# Side-chain replacements in a nanobody against a ribbon-helix-helix protein

The target was a ribbon-helix-helix domain-containing protein from Pseudomonadota, possibly represented by a single domain.

Target sequence: MCKLFTDADPALWASHTRSVRLEGVSTSVRLEGFFWGVLEEIGHRDGLGLSQLLSRLSREWVEAGRDPDNFASFLRVCCGRFHALQLAGEVPTQPQESLADLDAEGILARERQRHAASAGGHAEAASCSATR

Starting nanobody (VHH): EVQLVESGGGVVQPGGSLRLSCAASGFTFSDYAMEWVRQAPGKGPEWVSSIFISFGRTLYADSVKGRFTISRDNSKNTLYLQMNSLRPEDTALYYCARGPHVDSDEPVRPFQYSSQGTLVTVSS

Backbone model:
Amino acid sequence: MCKLFTDADPALWASHTRSVRLEGVSTSVRLEGFFWGVLEEIGHRDGLGLSQLLSRLSREWVEAGRDPDNFASFLRVCCGRFHALQLAGEVPTQPQESLADLDAEGILARERQRHAASAGGHAEAASCSATR
Amino acid sequence: EVQLVESGGGVVQPGGSLRLSCAASGFTFSDYAMEWVRQAPGKGPEWVSSIFISFGRTLYADSVKGRFTISRDNSKNTLYLQMNSLRPEDTALYYCARGPHVDSDEPVRPFQYSSQGTLVTVSS
């Protein structure tokens, strides 16, 4: 058994609830402590407190027409993507560098290309080998 | 009103240890993220470490990972930086800074640095 996972701090799994406004209604969001910590770091990069980040993300989520019931899932995915983009060299690892100043369109395009290449090994193999 | 006062700097040989303190006053310390920043002679500011409120998450610059430990004691309104295995390149003026309030619905101000800092000199 690999102790790396099972002996991690139990506080990572402890759930905490915070209120956000979705569609003009105060809605409870319940996430594990690990995710609240990552979200606080994400906000910090652009000078936002956790509450301000949540308000901005909830507003943008609603304006994009997304399902309010999926907001917690969206937040967890944001945390995962944040780290995945850091590993891909797209998001700086130093917290002093702003996320708002990044080339979001370029980063999203490269992410879609990486995903398509991985998922579409059946459909795009010839195209990928041609661009070497 | 907001005051941050560093202490614990000094002269130390390579491989030595120091513990820096930052005494905070004029605000509710437990509601703010905190960080250490350093400035070596002739260079710009370099972020060293941050400690957040949610889950006590900590981050470190690659140059100090494994050697430095940030911590805080909310009952004493004090931020700490334990520095081990010090190297000559760690020589710098060290500042603490107050980050954003965790629950403010007001725009977050830029980090507020202390005016003085504490000098760490690592020389053989």

The site on the target centered on a helical face bearing W36, G37, E40, E41 and H44, followed by the G47–G49 loop and a helix carrying L50, S51 and Q52. It extended to helical A11 and L12, strand residue R18 and the Q94–Q96 loop. Numbering is sequential along each chain and follows no antibody scheme.

All structures and outcomes came from computation, with nothing measured in an experiment. Each variant was made from the best design so far, the incumbent, and compared with it.

## 1. F52->A

Replacing binder F52 with alanine gave a large predicted loss. The phenyl ring had rested against target E40, E41 and H44, and without it the nanobody could not be placed reliably. A methyl group was probably too small to cover this stretch of helix.

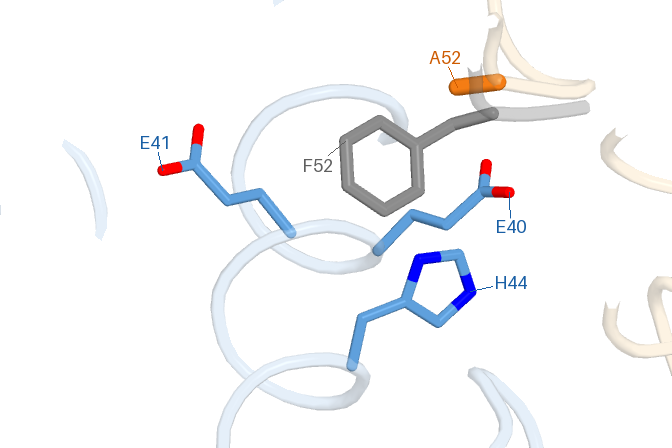
F52->A is shown with the old side chain in gray, the new one in orange, and target E40, E41 and H44 in blue. These views use one predicted model apiece and draw its polar contacts as dashes; the text follows the consensus of the predictions, so the two can differ.

## 2. R57->T

The calculation strongly disfavored R57->T. The binder's arginine had lain along target G37 and V38, formed a salt bridge with E41 and hydrogen-bonded to H83. Threonine, short and uncharged, presumably could not reproduce these contacts, and no dependable complex emerged.

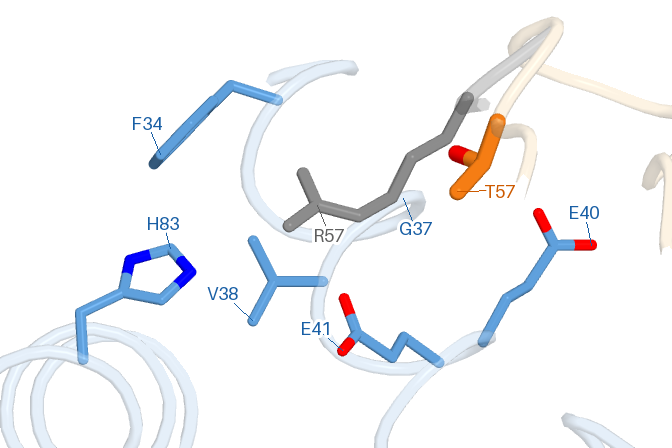
R57->T is shown near target G37, V38, E41 and H83.

## 3. R57->W + V108->T

With R57->W + V108->T, the modelled interaction got weaker. Tryptophan covered target F34, G37 and V38 but offered E41 a hydrogen bond in place of the salt bridge. Binder V108 had leaned on target G47 and L48, whereas threonine only grazed G47. Either replacement could have caused the loss.

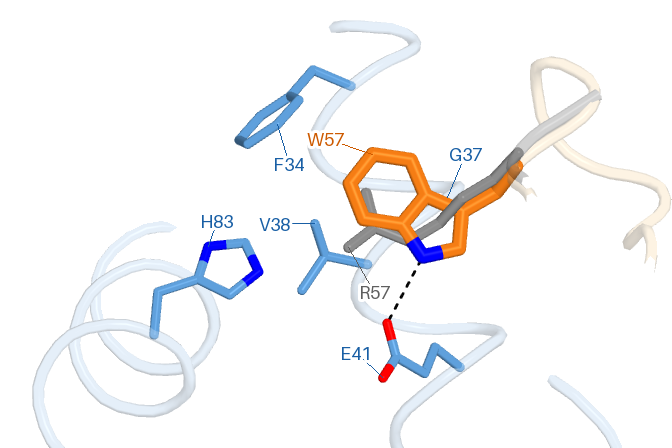
R57->W is shown beside target F34, G37, V38, E41 and H83.

## 4. R57->F

R57->F was predicted to be very harmful, leaving the nanobody's placement uncertain. Phenylalanine had neither a charge nor a side-chain hydrogen-bond donor to offer target E41, which suggested that bulk alone was insufficient here.

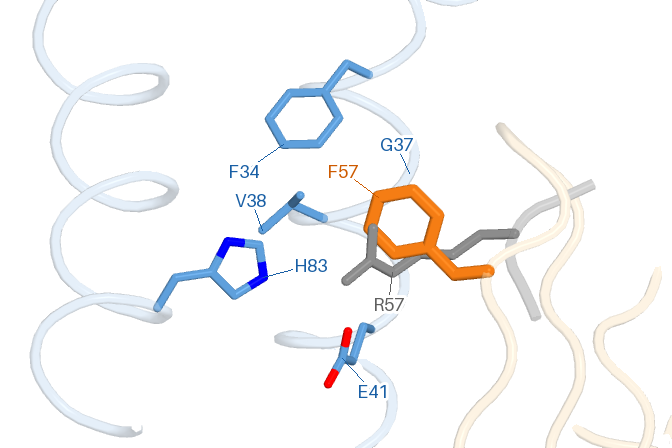
R57->F is shown with target F34, G37, V38, E41 and H83.

## 5. F52->L + D105->L

The modelled interface improved with F52->L + D105->L, and this variant became the incumbent. Binder L52 kept the ring's contacts with target E40, E41 and H44. Binder L105 settled against target S51 and Q52, where aspartate had only brushed Q52, and binder D62 gained a hydrogen bond to target Q94. The added packing was a plausible cause, although neither leucine was introduced alone.

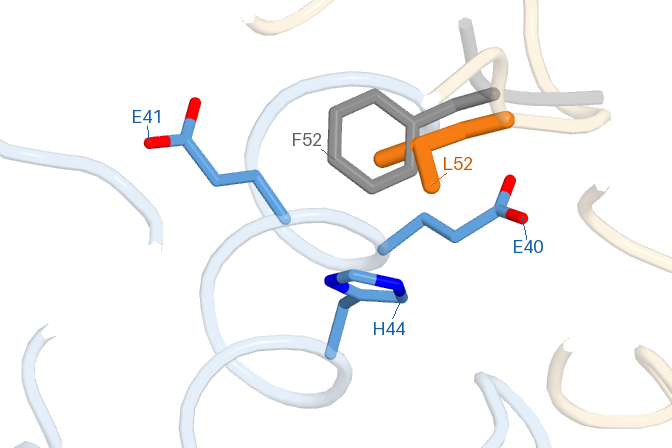
F52->L is shown against target E40, E41 and H44.

## 6. S54->K

A large predicted loss followed S54->K. The binder's serine had contacted target W36 and E40, hydrogen-bonding to E40 through both backbone and side chain. Lysine kept only the backbone bond and brought its positive charge near target R18, probably causing repulsion. Neighboring binder F55 also shifted from target D9, A11 and L12 to H16, W36 and G37.

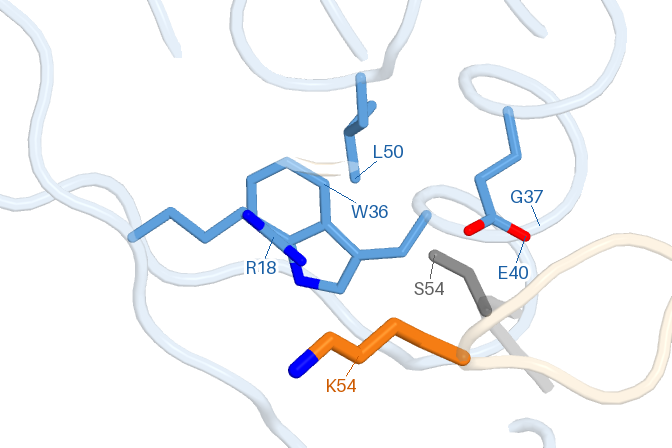
S54->K is shown among target R18, W36, G37, E40 and L50.

## 7. P107->Y

P107->Y was disfavored by the calculation. The binder's proline had scarcely reached target Q52, and tyrosine found no lasting contact. Elsewhere, binder E35 lost its hydrogen bond to target H44, and binder V108 left target G47. Proline's rigidity may have helped shape the binding loop.

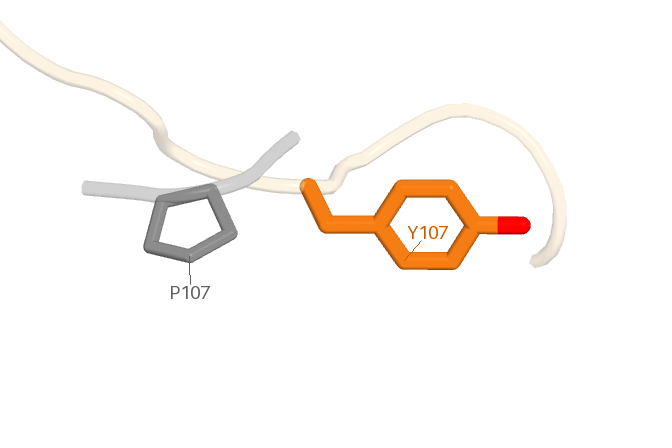
P107->Y is shown with the old binder superimposed on the new pose and no target residue near enough to draw.

## 8. R57->Y

The modelled interaction weakened with R57->Y. Tyrosine still touched target G37 and E41 and hydrogen-bonded to E41, but the salt bridge and the V38 contact were gone. Tyrosine and tryptophan had both preserved a defined complex where phenylalanine and threonine had not. Binder position 57 thus seemed to need a donor able to reach target E41, preferably a charged one.

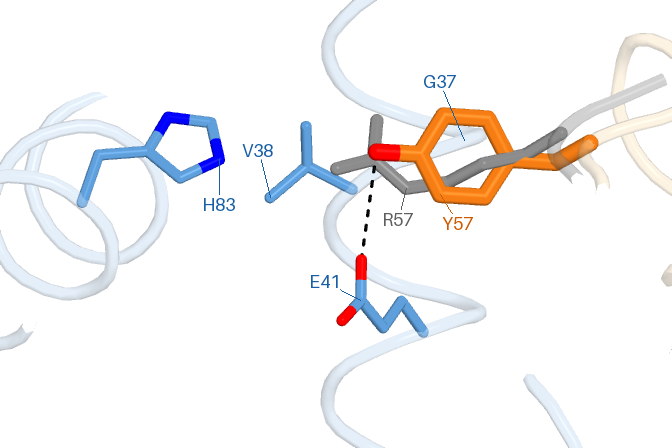
R57->Y is shown near target G37, V38, E41 and H83.

## 9. I53->Y

I53->Y was predicted to be harmful. Tyrosine lay against target E40, but the backbone hydrogen bond from binder position 53 disappeared. Binder S54 also lost its bonds to target E40 and its contact with W36. New contacts by binder F55 apparently did not compensate, and the larger ring may have displaced the backbone from the carboxylate.

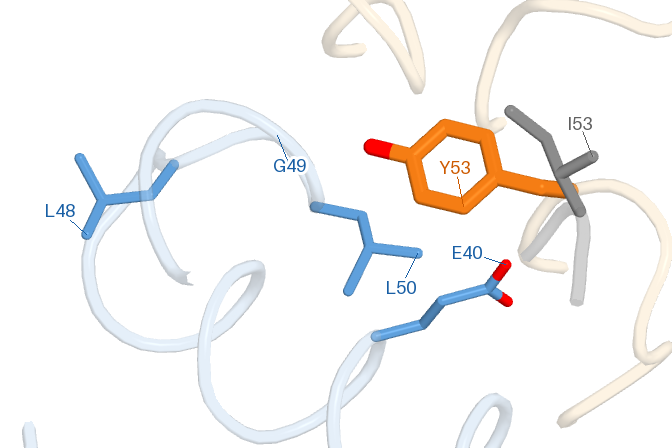
I53->Y is shown with target E40, L48, G49 and L50.

## 10. V102->L

V102->L produced a predicted gain and was carried forward. Leucine preserved valine's backbone hydrogen bonds to target S51 and additionally reached target L50. Binder P100 picked up target L48, while binder V108 lost target G47. The extra carbon probably helped by adding hydrophobic contact without disturbing the backbone pairing.

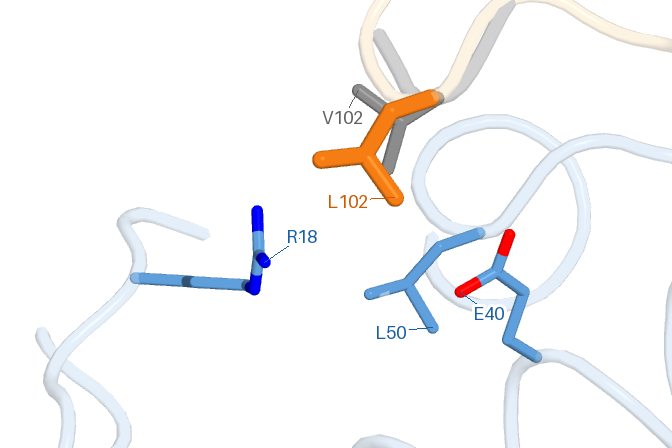
V102->L is shown beside target R18, E40 and L50.

## 11. T58->I + L105->D

The modelled interface deteriorated with T58->I + L105->D. Binder position 58 made no persistent target contact before or after. Binder L105 had rested on target S51 and Q52, with a backbone hydrogen bond to Q52, whereas the restored aspartate hardly met Q52. This pointed toward position 105, although an indirect effect of I58 could not be excluded.

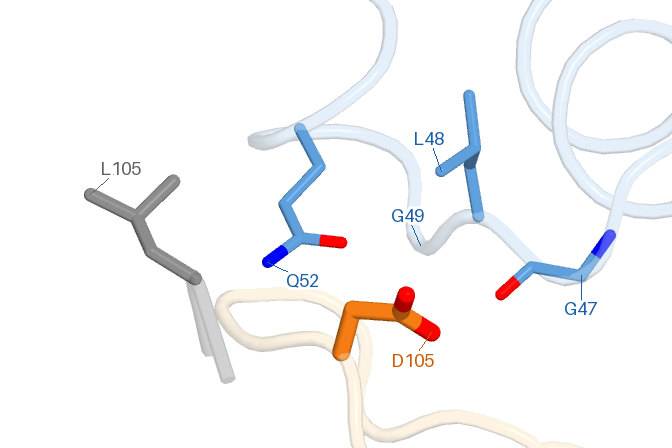
L105->D is shown near target G47, L48, G49 and Q52, with the old binder superimposed on the new pose.

## 12. L52->N

L52->N made the modelled interaction much weaker. Asparagine hydrogen-bonded to the backbone of target G37 and still touched E40, but it gave up E41 and H44. Binder L105 also lost its packing against target Q52. Since asparagine is close to leucine in size, nonpolar character appeared to matter here.

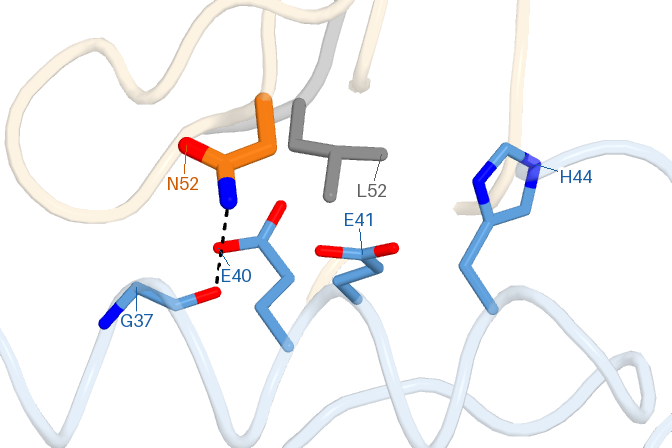
L52->N is shown with target G37, E40, E41 and H44.

## 13. S54->I

The calculation favored S54->I, which joined the incumbent. Isoleucine gave up the hydroxyl bond to target E40, retained the backbone bond, and extended the packing from W36 and E40 to G37. Binder P100 gained target G47, and binder L102 gained target E40. Binder R57 meanwhile lost target V38, and binder L102 and L105 lost backbone bonds to target S51 and Q52, respectively. Better nonpolar coverage seemed to outweigh these losses.

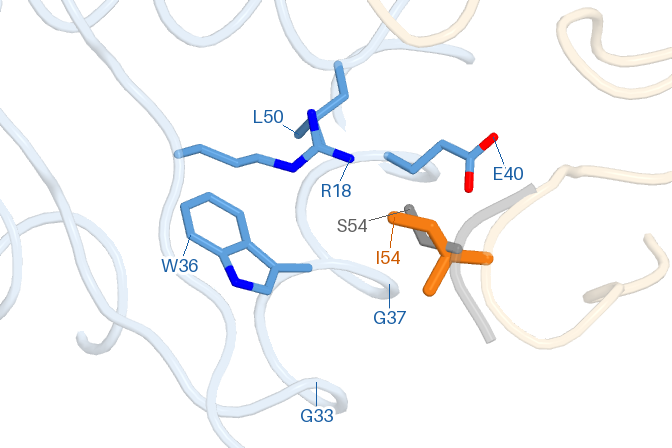
S54->I is shown among target R18, G33, W36, G37, E40 and L50.

## 14. I54->V + L102->F

Together, I54->V + L102->F gave a predicted loss. Valine still met target W36, G37 and E40, phenylalanine still met target E40 and L50, and their backbone hydrogen bonds survived. The contacts therefore did not explain the result or single out either replacement.

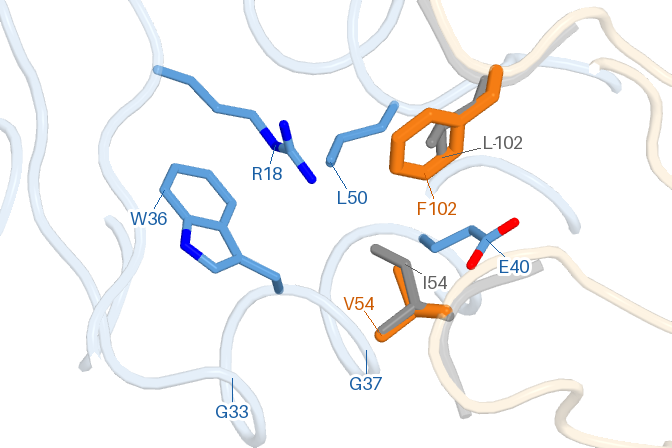
I54->V + L102->F is shown with target W36, G37, E40 and L50.

## 15. F55->T

The modelled interface deteriorated sharply with F55->T. The binder's ring had covered target A11, L12 and G33, whereas threonine only skimmed G33, G37 and E40. Contacts of binder I54 and L102 shifted as well. The small polar side chain was probably unable to reach the hydrophobic patch at target A11 and L12.

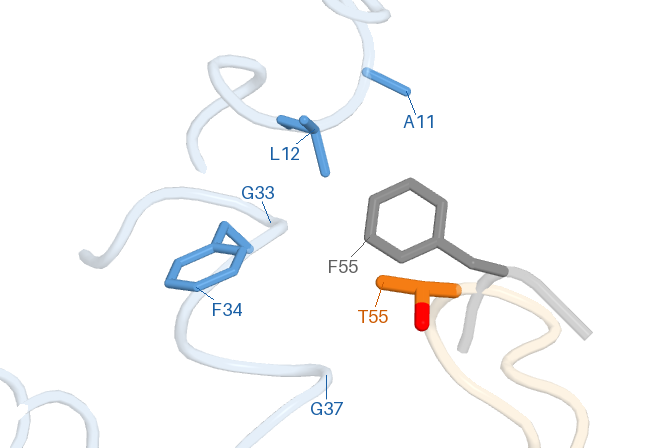
F55->T is shown near target A11, L12, G33, F34 and G37.

## 16. A33->D + L52->V

A33->D + L52->V was strongly disfavored and yielded no trustworthy model of the complex. Binder A33 had lightly touched target H44, while binder L52 had spanned target E40, E41 and H44. Valine may have been too short, or aspartate unwelcome near the acidic helix, but the effects could not be separated.

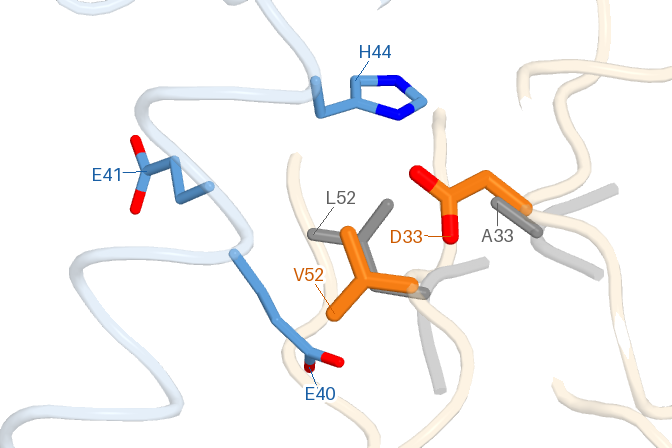
A33->D + L52->V is shown beside target E40, E41 and H44.

## 17. S50->N + L52->E

S50->N + L52->E brought a large predicted loss, again without a reliable placement. Glutamate plausibly put a repelling charge beside target E40 and E41. Binder S50 had made only marginal contact with target H44, but enlarging it could also have contributed.

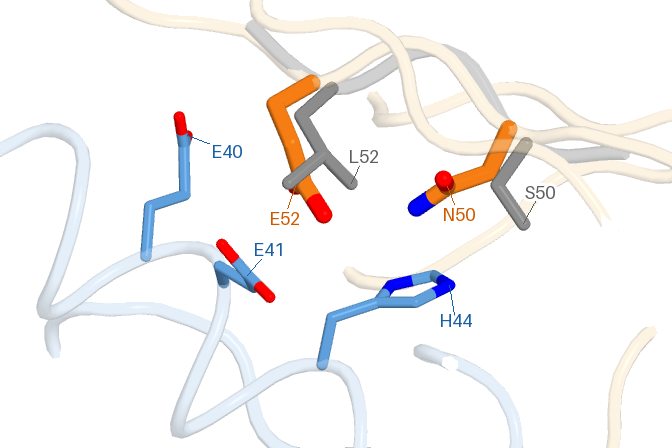
S50->N + L52->E is shown with target E40, E41 and H44.

## The best design and what the predictions favored

The last incumbent, carrying F52->L + S54->I + V102->L + D105->L, was the best overall. Its interface was modelled with confidence, and the calculation favored it far above the start.

Final sequence: EVQLVESGGGVVQPGGSLRLSCAASGFTFSDYAMEWVRQAPGKGPEWVSSILIIFGRTLYADSVKGRFTISRDNSKNTLYLQMNSLRPEDTALYYCARGPHLDSLEPVRPFQYSSQGTLVTVSS

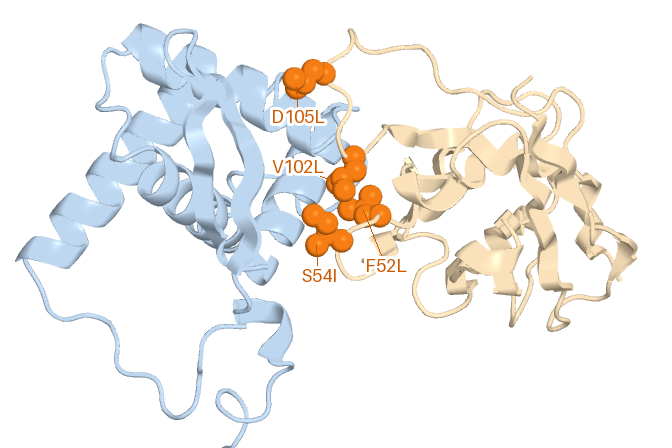
The whole final complex is shown with the target in pale blue, the binder in pale orange and side chains that differ from the start as orange spheres.

The predictions favored nonpolar coverage of the target's acidic helix, combined with well-placed polar bonds. On the binder, this meant a sizeable hydrophobic residue such as leucine at 52, isoleucine at 54 against target W36 and G37, and phenylalanine at 55 against target A11 and L12. Leucine was preferred at binder 102, beside target L50, and probably at 105, beside target S51.

The favored polar anchors were binder R57, paired with target E41, and backbone bonds from binder 53 and 54 to target E40 and from binder 102 to target L50 and S51. Binder E35 and D103 also paired with target H44 and R18, respectively, but were never varied.

The calculations argued against small or polar residues at binder 52 and 55, a positive charge at 54, and loss of the charge at 57. They also disfavored tyrosine at 53 or 107, where preserving the shape of the loop appeared to matter more than adding a ring.